The target was proteasome assembly chaperone 3 from Metschnikowiaceae.

Target sequence: MNANDKLQAQKQTCTISASFGSDNIDFHSISFTDKLILNIMVNGAMDASFDIPLLTLSTINRSIQQEDSLGPEPVVLMGDPNNLKAQLIASQVGKVVSQLREPRNVILSISSRWFGKADGIAEGDFEKLMFVLQNVKTLLD

Starting antibody Fv, numbered sequentially along each chain: VH: QVQLVQSGAEVKKPGASVKVSCKASGYLSAYDSIHWVRQAPGQGLEWMGYIIPGDGLTKYNEKFKGKATMTSDTSASTAYMELSSLRSDDTAVYYCARFNFGYNFVLDYWGQGTTVTVSS VL: DIVMTQSPSTLSASVGDRVTITCKASQSILFRLAWYQQKPGKAPKLLISDASTLRSGVPSRFSGSGSGTEFTLTISSLQPDDFATYFCQQAFSLPETFGQGTKLEIK

Computed backbone of the complex, before any changes:
């Protein structure tokens, strides 16, 4: 826990930075009453954006017990709508946010190119996703 | 549904090698990986690594680097794990299991296990 | 590596009992915990993913709870089929790691 984490507890805007190998990743959030803007820049770049309807999904999940959950289904706002891997990453980020915050919709921007090609798992994708989720927790906790 | 069927039990002498197969009966997507887990007699479960079928990308637990070699044959829907320079402490049941990147991040389908016995 | 510690190591119980098995992680794994059941001579079987999500086909007497570092598996009314060894597992960080197991025995 560093000094930036203490400041984040008091603000509607939070930022942390972390390294993954030689890559620099910046995590930035802007909190509004009805939505959360979450930006994950890799070496200063982002190339995909999603609307993650956590408010609607959270209401459904509280009302309906389901055996296996796919998590929130993102809506592509920018980027390749056929990039299923990026959509799966967005869904996993949404799951973490829903555990840490009161329900609200999330506008997520990421660098989909950092996760290798769109079709299938590339080397390091699992480790990169774990890294992202760990830092989203730090940012929003 | 996915079923994973492994090759049969093996009895080997120290210094030999063994190659265990794991055949998937259903289609594995580009977002599935095959993980290998060992269980020594009377002990718990140890993760050995994974292979991503198709392009053959692997990740090994450092403990098993140099001992295990994972490969795949996409046309046969089969993953393989070869154990080299066998020692008596390599005696264990070796499981393959399917992991899905996008959903639960868990091992949801398991092979029946392959017992490898290494004895003089 | 993230160490997963289960308690108890062995649990004796009777049909109809409620039992609870605890799993502790050496650092936060959020909700990234799975529970498996293993019977002698058989492969592990996934019961619960994401700490509390029951896999299709698993009886509703099984439930999971927890987040962060402490997790529980609860069986509300033991049946004869439930006597087995139970493992927790984290998939938050590589290498994936398992608890040492809890053997649930008939009293």
């Amino acid at each position: 826990m560093n000094a930036n984490d203490k400041l984040q507890a008091q603000k509607q805007t939070c930022t942390i930075s972390a390294s993954f190998g030689s890559d620099n990743i910046d995590f930035h959030s802007i909190s509004f009453t009805d939505k959360l803007i979450l930006n994950i820049m890799v070496n200063g770049a982002m190339d995909a954006s999603f609307d993650i309807p956590l408010l609607t999904l959270s209401t459904i999940n509280r009302s309906i017990q389901q055996e296996d959950s796919l998590g929130p289904e993102p809506v592509v706002l920018m980027g390749d709508p056929n990039n299923l891997k990026a959509q799966l990453i967005a869904s996993q980020v949404g799951k973490v946010v829903s555990q840490l915050r009161e329900p609200r919709n999330v506008i997520l921007s990421i660098s989909s190119r950092w996760f290798g090609k769109a079709d299938g798992i590339a080397e390091g994708d699992f480790e990169k996703l774990m890294f992202v989720l760990q830092n989203v927790k730090t940012l929003l906790d | 549904q996915v079923q994973l069927v492994q090759s049969g039990a093996e009895v080997k002498k120290p210094g030999a090698s063994v190659k265990v197969s794991c055949k998937a009966s259903g289609y594995l997507s580009a977002y599935d990986s095959i993980h290998w887990v060992r269980q020594a007699p009377g002990q718990g479960l140890e993760w050995m690594g994974y292979i991503i079928p198709g392009d053959g990308l692997t990740k090994y637990n450092e403990k098993f680097k140099g001992k295990a070699t994972m490969t795949s044959d996409t046309s046969a829907s089969t993953a393989y794990m070869e154990l080299s320079s066998l020692r008596s402490d390599d005696t264990a049941v070796y499981y393959c299991a399917r992991f899905n990147f996008g959903y639960n991040f868990v091992l949801d389908y398991w092979g029946q296990g392959t017992t490898v016995t290494v004895s003089s | 590596d993230i160490v997963m510690t289960q308690s108890p190591s062995t649990l004796s119980a009777s049909v109809g009992d409620r039992v609870t098995i605890t799993c502790k992680a050496s650092q936060s794994i959020l909700f990234r915990l799975a529970w498996y059941q293993q019977k002698p001579g058989k492969a592990p079987k996934l019961l619960i993913s994401d700490a509390s999500t029951l896999r299709s086909g698993v009886p509703s007497r099984f439930s999971g709870s927890g987040s962060g570092t402490e997790f529980t598996l609860t069986i509300s009314s033991l049946q004869p089929d439930d006597f087995a060894t139970y493992f927790c597992q984290q998939a938050f960080s590589l290498p994936e790691t398992f608890g040492q197991g809890t053997k649930l025995e008939i009293k």

All structures and effects on binding described here were computational predictions, not measurements.

In the first trial, light-chain D50S was predicted to weaken binding severely. The aspartate, in CDR-L2, had formed a salt bridge with target K95, and with serine the antibody could not be placed reliably on the target. A short, neutral side chain presumably could not replace that charge pairing. The starting design remained the incumbent.

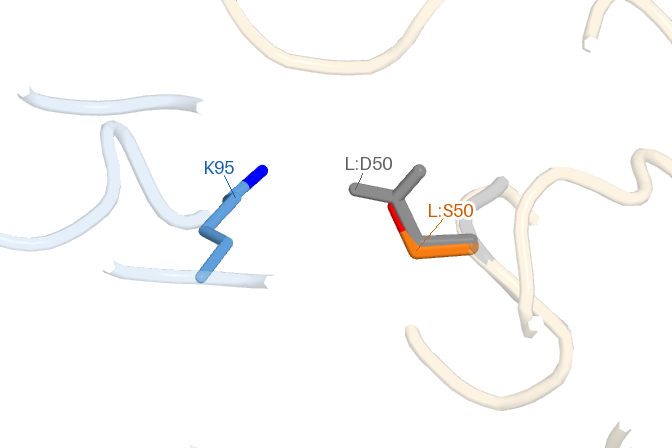
Light-chain D50S is laid onto the earlier pose near target K95, with the old side chain gray, the new one orange and the target residue blue. Throughout, dashed lines are the polar contacts of just the one model drawn; the description keeps to bonds found in a majority of the models.

With heavy-chain F101A, modelled binding deteriorated sharply against the incumbent. This CDR-H3 phenylalanine had nestled among target I89, I121, D125, F126 and L129, whereas the alanine variant yielded no trustworthy complex. A methyl group was probably far too small to cover this largely hydrophobic patch, and the mutation was dropped.

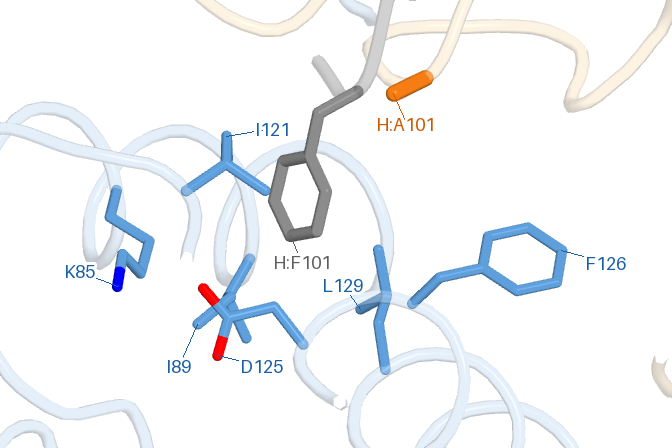
Heavy-chain F101A is shown with target K85, I89, I121, D125, F126 and L129.

With heavy-chain F99W in place, the antibody was expected to bind about as well as before. Both rings at this CDR-H3 position rested against target F126. The larger indole apparently fitted but found no additional partner, so the incumbent kept its phenylalanine.

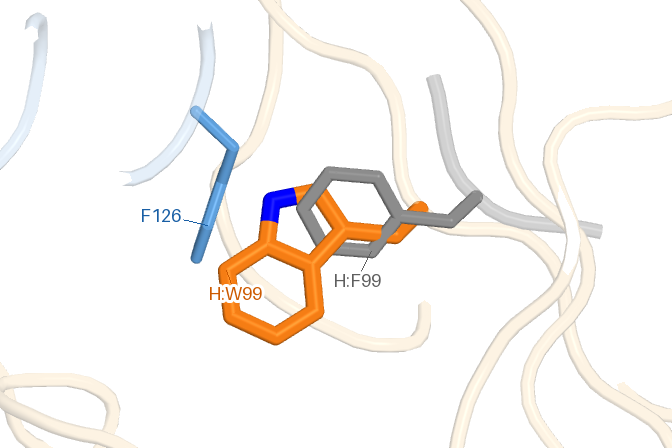
Heavy-chain F99W is shown beside target F126.

The computed consequence of light-chain S56N was no real difference in binding. In CDR-L2, serine had only grazed target E67 and D68, while asparagine made firmer contact with E67. Elsewhere, heavy-chain Y31 lost its hydrogen bond to the backbone of target A118. These small changes may have offset each other, and the mutation was not kept.

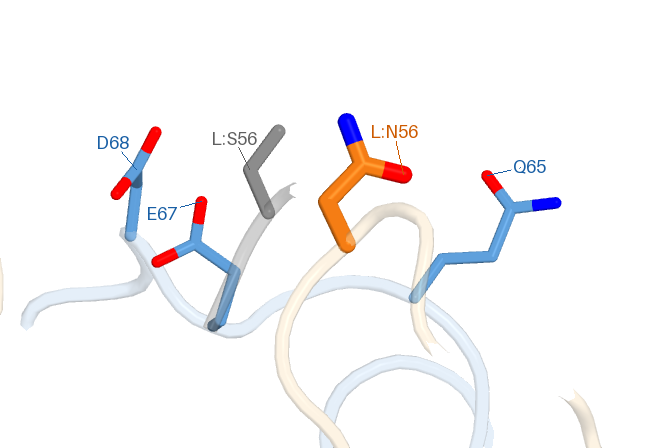
Light-chain S56N is shown with target Q65, E67 and D68.

Heavy-chain Y31F was predicted to weaken binding. The CDR-H1 tyrosine had lain against target L84, K85, L88 and G120 and hydrogen-bonded to the backbone of A118 and G120. With phenylalanine the pose shifted, and the ring instead met target I89, I121, D125 and L129. Some contacts formed elsewhere, but heavy-chain F101 lost its hold on target I89, I121 and D125. The hydroxyl therefore seemed to help fix the ring in its own site, and tyrosine stayed.

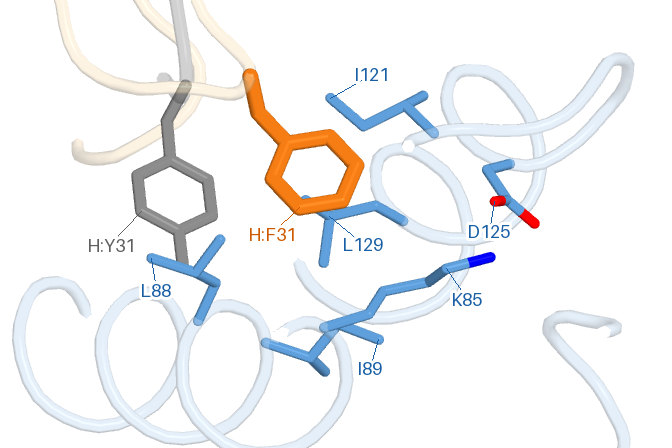
Heavy-chain Y31F is shown with target K85, L88, I89, I121, D125 and L129, with the old binder laid onto the new pose.

With heavy-chain Y31G, modelled binding fell far below that of the incumbent. Glycine removed both the ring and the hydroxyl that had engaged the target, and no dependable pose emerged. Added loop flexibility may have compounded the loss. The incumbent was unchanged.

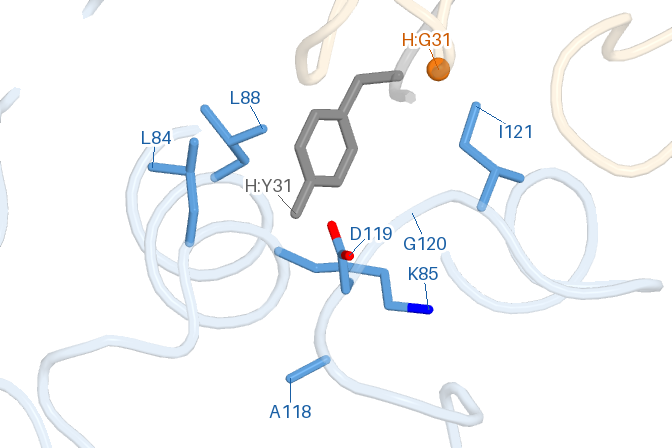
Heavy-chain Y31G is laid onto the earlier pose with target L84, K85, L88, A118, D119, G120 and I121.

Carrying light-chain D50H, the antibody was expected to bind much worse. The carboxylate that had paired with target K95 was gone, and the binding arrangement became uncertain. Histidine and serine differ greatly in size, so their similar outcomes pointed to the missing negative charge as the likely cause. Aspartate was retained.

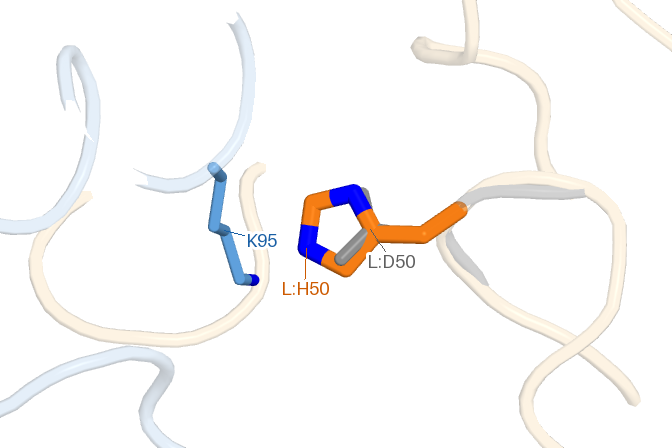
Light-chain D50H is laid onto the earlier pose beside target K95.

For heavy-chain I52Y, the computed result was a gain in binding. This CDR-H2 position touched target I121 both before and after. Heavy-chain Y31 and L57 now joined it against I121, and light-chain L30 reached target L133, although heavy-chain Y31 gave up its hydrogen bond to target G120. The broader side chain may have helped the antibody close around the target loop bearing I121. This variant became the incumbent.

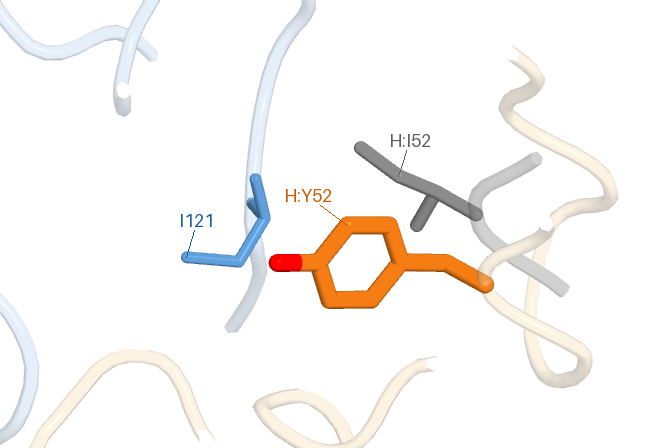
Heavy-chain I52Y is shown next to target I121.

On that background, light-chain E96F was predicted to strengthen binding. The CDR-L3 glutamate had made no lasting contact with the target, whereas phenylalanine settled against target F126. Light-chain F31 also gained contact with target K95, while light-chain F92 lost contact with target Q134. An aromatic ring probably suited the surroundings of F126 better than a carboxylate, which is costly to shield from water without a partner. The mutation was carried forward alongside heavy-chain I52Y.

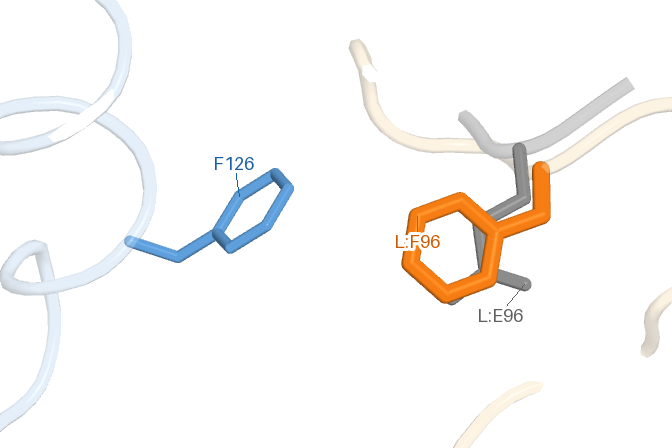
Light-chain E96F is shown with target F126.

With heavy-chain G102L, modelled binding held steady against the incumbent. The backbone of this CDR-H3 glycine had hydrogen-bonded to target Q92, and leucine instead leaned on target L88. Heavy-chain F101 also reached L88, but heavy-chain Y31 lost contact with target K85 and L88. Packing seemed to have been redistributed with no net benefit, and glycine stayed.

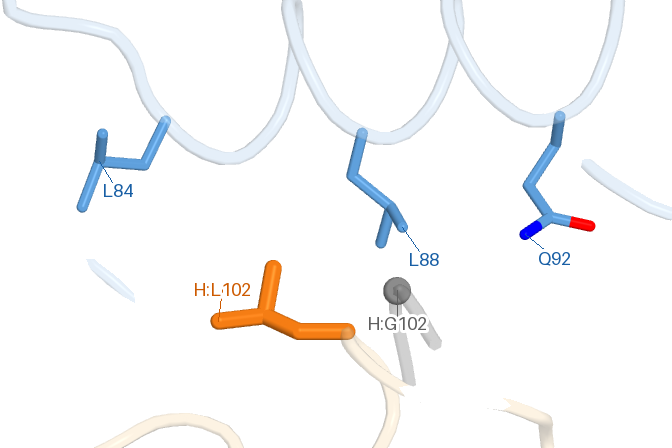
Heavy-chain G102L is shown with target L84, L88 and Q92.

With heavy-chain F105L in place, the antibody was expected to bind better. In CDR-H3, phenylalanine had touched target Q92, F126, L129 and M130, of which leucine kept only Q92. Meanwhile, heavy-chain D55 gained a salt bridge with target K117, and heavy-chain N104 gained a hydrogen bond to the backbone of target E67. Heavy-chain L57 left target I121, and light-chain R32 lost its hydrogen bond to target Q92. The local contacts alone did not explain the improvement, though a smaller side chain may have let the surrounding loops settle differently. The mutation joined the incumbent.

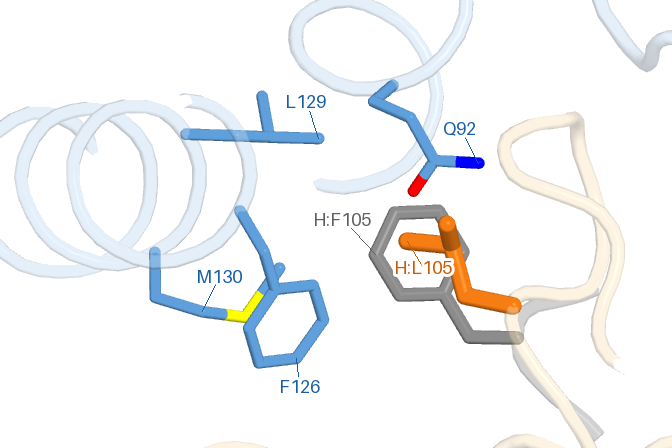
Heavy-chain F105L is shown with target Q92, F126, L129 and M130.

The computed consequence of heavy-chain Y31T was a loss in binding. Tyrosine had spanned target L84, K85, L88, G120 and I121 and hydrogen-bonded to the backbone of A118, but threonine reached only I121. The salt bridge from heavy-chain K59 to target E127 also disappeared, as did the hydrogen bond from heavy-chain N104 to target E67. Together with the phenylalanine and glycine variants, this suggested that the site needed both a ring and a hydroxyl at its far end. Tyrosine was kept.

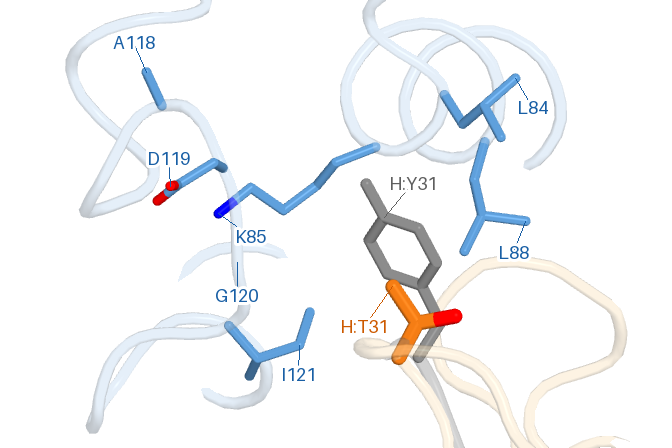
Heavy-chain Y31T is shown with target L84, K85, L88, A118, D119, G120 and I121.

Light-chain L30I was predicted to leave binding essentially unchanged. Both isomers at this CDR-L1 position lay against target L133, Q134 and K137. Heavy-chain L105 gained contact with target L129, while target E67 lost its hydrogen bond from heavy-chain N104 and its salt bridge with light-chain R55. This helical surface appeared to accept either branching pattern, and the incumbent stood.

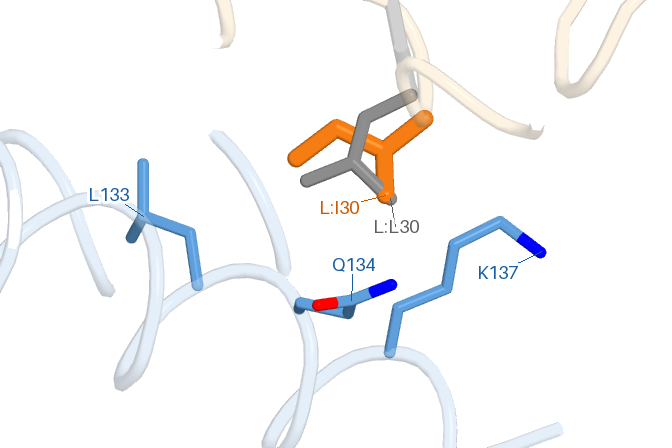
Light-chain L30I is shown with target L133, Q134 and K137.

With heavy-chain D55L, modelled binding stayed level with the incumbent. This CDR-H2 position exchanged a salt bridge with target K117 for hydrophobic contact with target I121. Heavy-chain L57 and Y103 lost contact with target A122 and S69, respectively, and heavy-chain N104 lost its hydrogen bond to target E67. The new packing may have balanced these losses, but the mutation was not adopted.

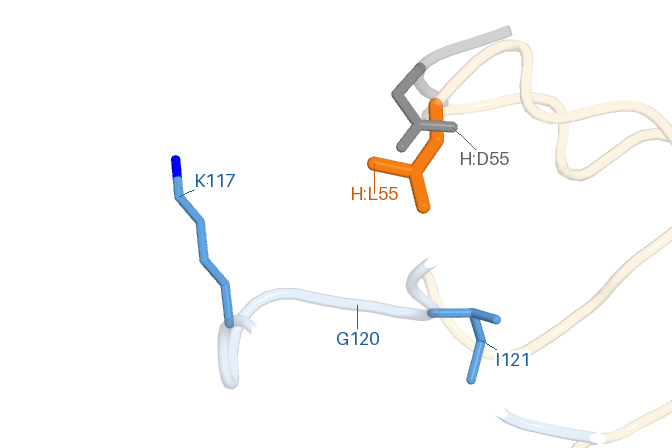
Heavy-chain D55L is shown with target K117, G120 and I121.

The best design in the series combined heavy-chain I52Y+F105L with light-chain E96F. Its interface was modelled with confidence, and it was predicted to bind far better than the starting design.

Final sequence: VH: QVQLVQSGAEVKKPGASVKVSCKASGYLSAYDSIHWVRQAPGQGLEWMGYIYPGDGLTKYNEKFKGKATMTSDTSASTAYMELSSLRSDDTAVYYCARFNFGYNLVLDYWGQGTTVTVSS VL: DIVMTQSPSTLSASVGDRVTITCKASQSILFRLAWYQQKPGKAPKLLISDASTLRSGVPSRFSGSGSGTEFTLTISSLQPDDFATYFCQQAFSLPFTFGQGTKLEIK

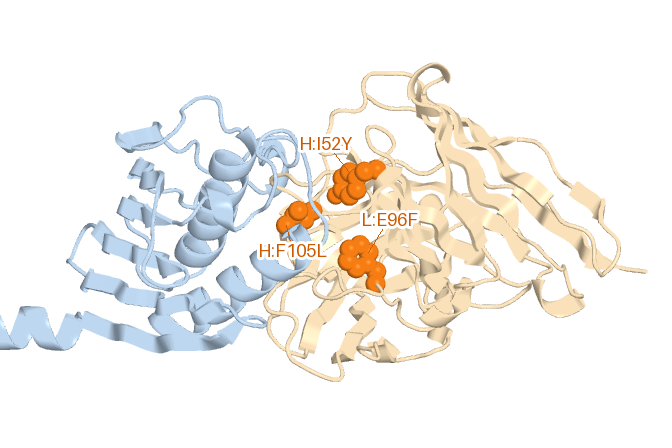
The whole final complex is shown with the target pale blue, the binder pale orange and the side chains that differ from the start as orange spheres.

Overall, the predictions favored a binder anchored by tyrosine at heavy-chain 31, bridging the target's L84–L88 stretch and the backbone of A118; a large hydrophobic ring at heavy-chain 101, against target I121, F126 and L129; and a negative charge at light-chain 50, opposite target K95. They also favored tyrosine at heavy-chain 52 beside target I121, phenylalanine at light-chain 96 beside target F126, and leucine over phenylalanine at heavy-chain 105.

Heavy-chain 55, 99 and 102 and light-chain 30 and 56 tolerated the substitutions tried, without predicted benefit. The changes to avoid, by these predictions, were removing the charge that faced target K95, cutting back the ring at heavy-chain 101, and taking either the ring or the hydroxyl from heavy-chain Y31.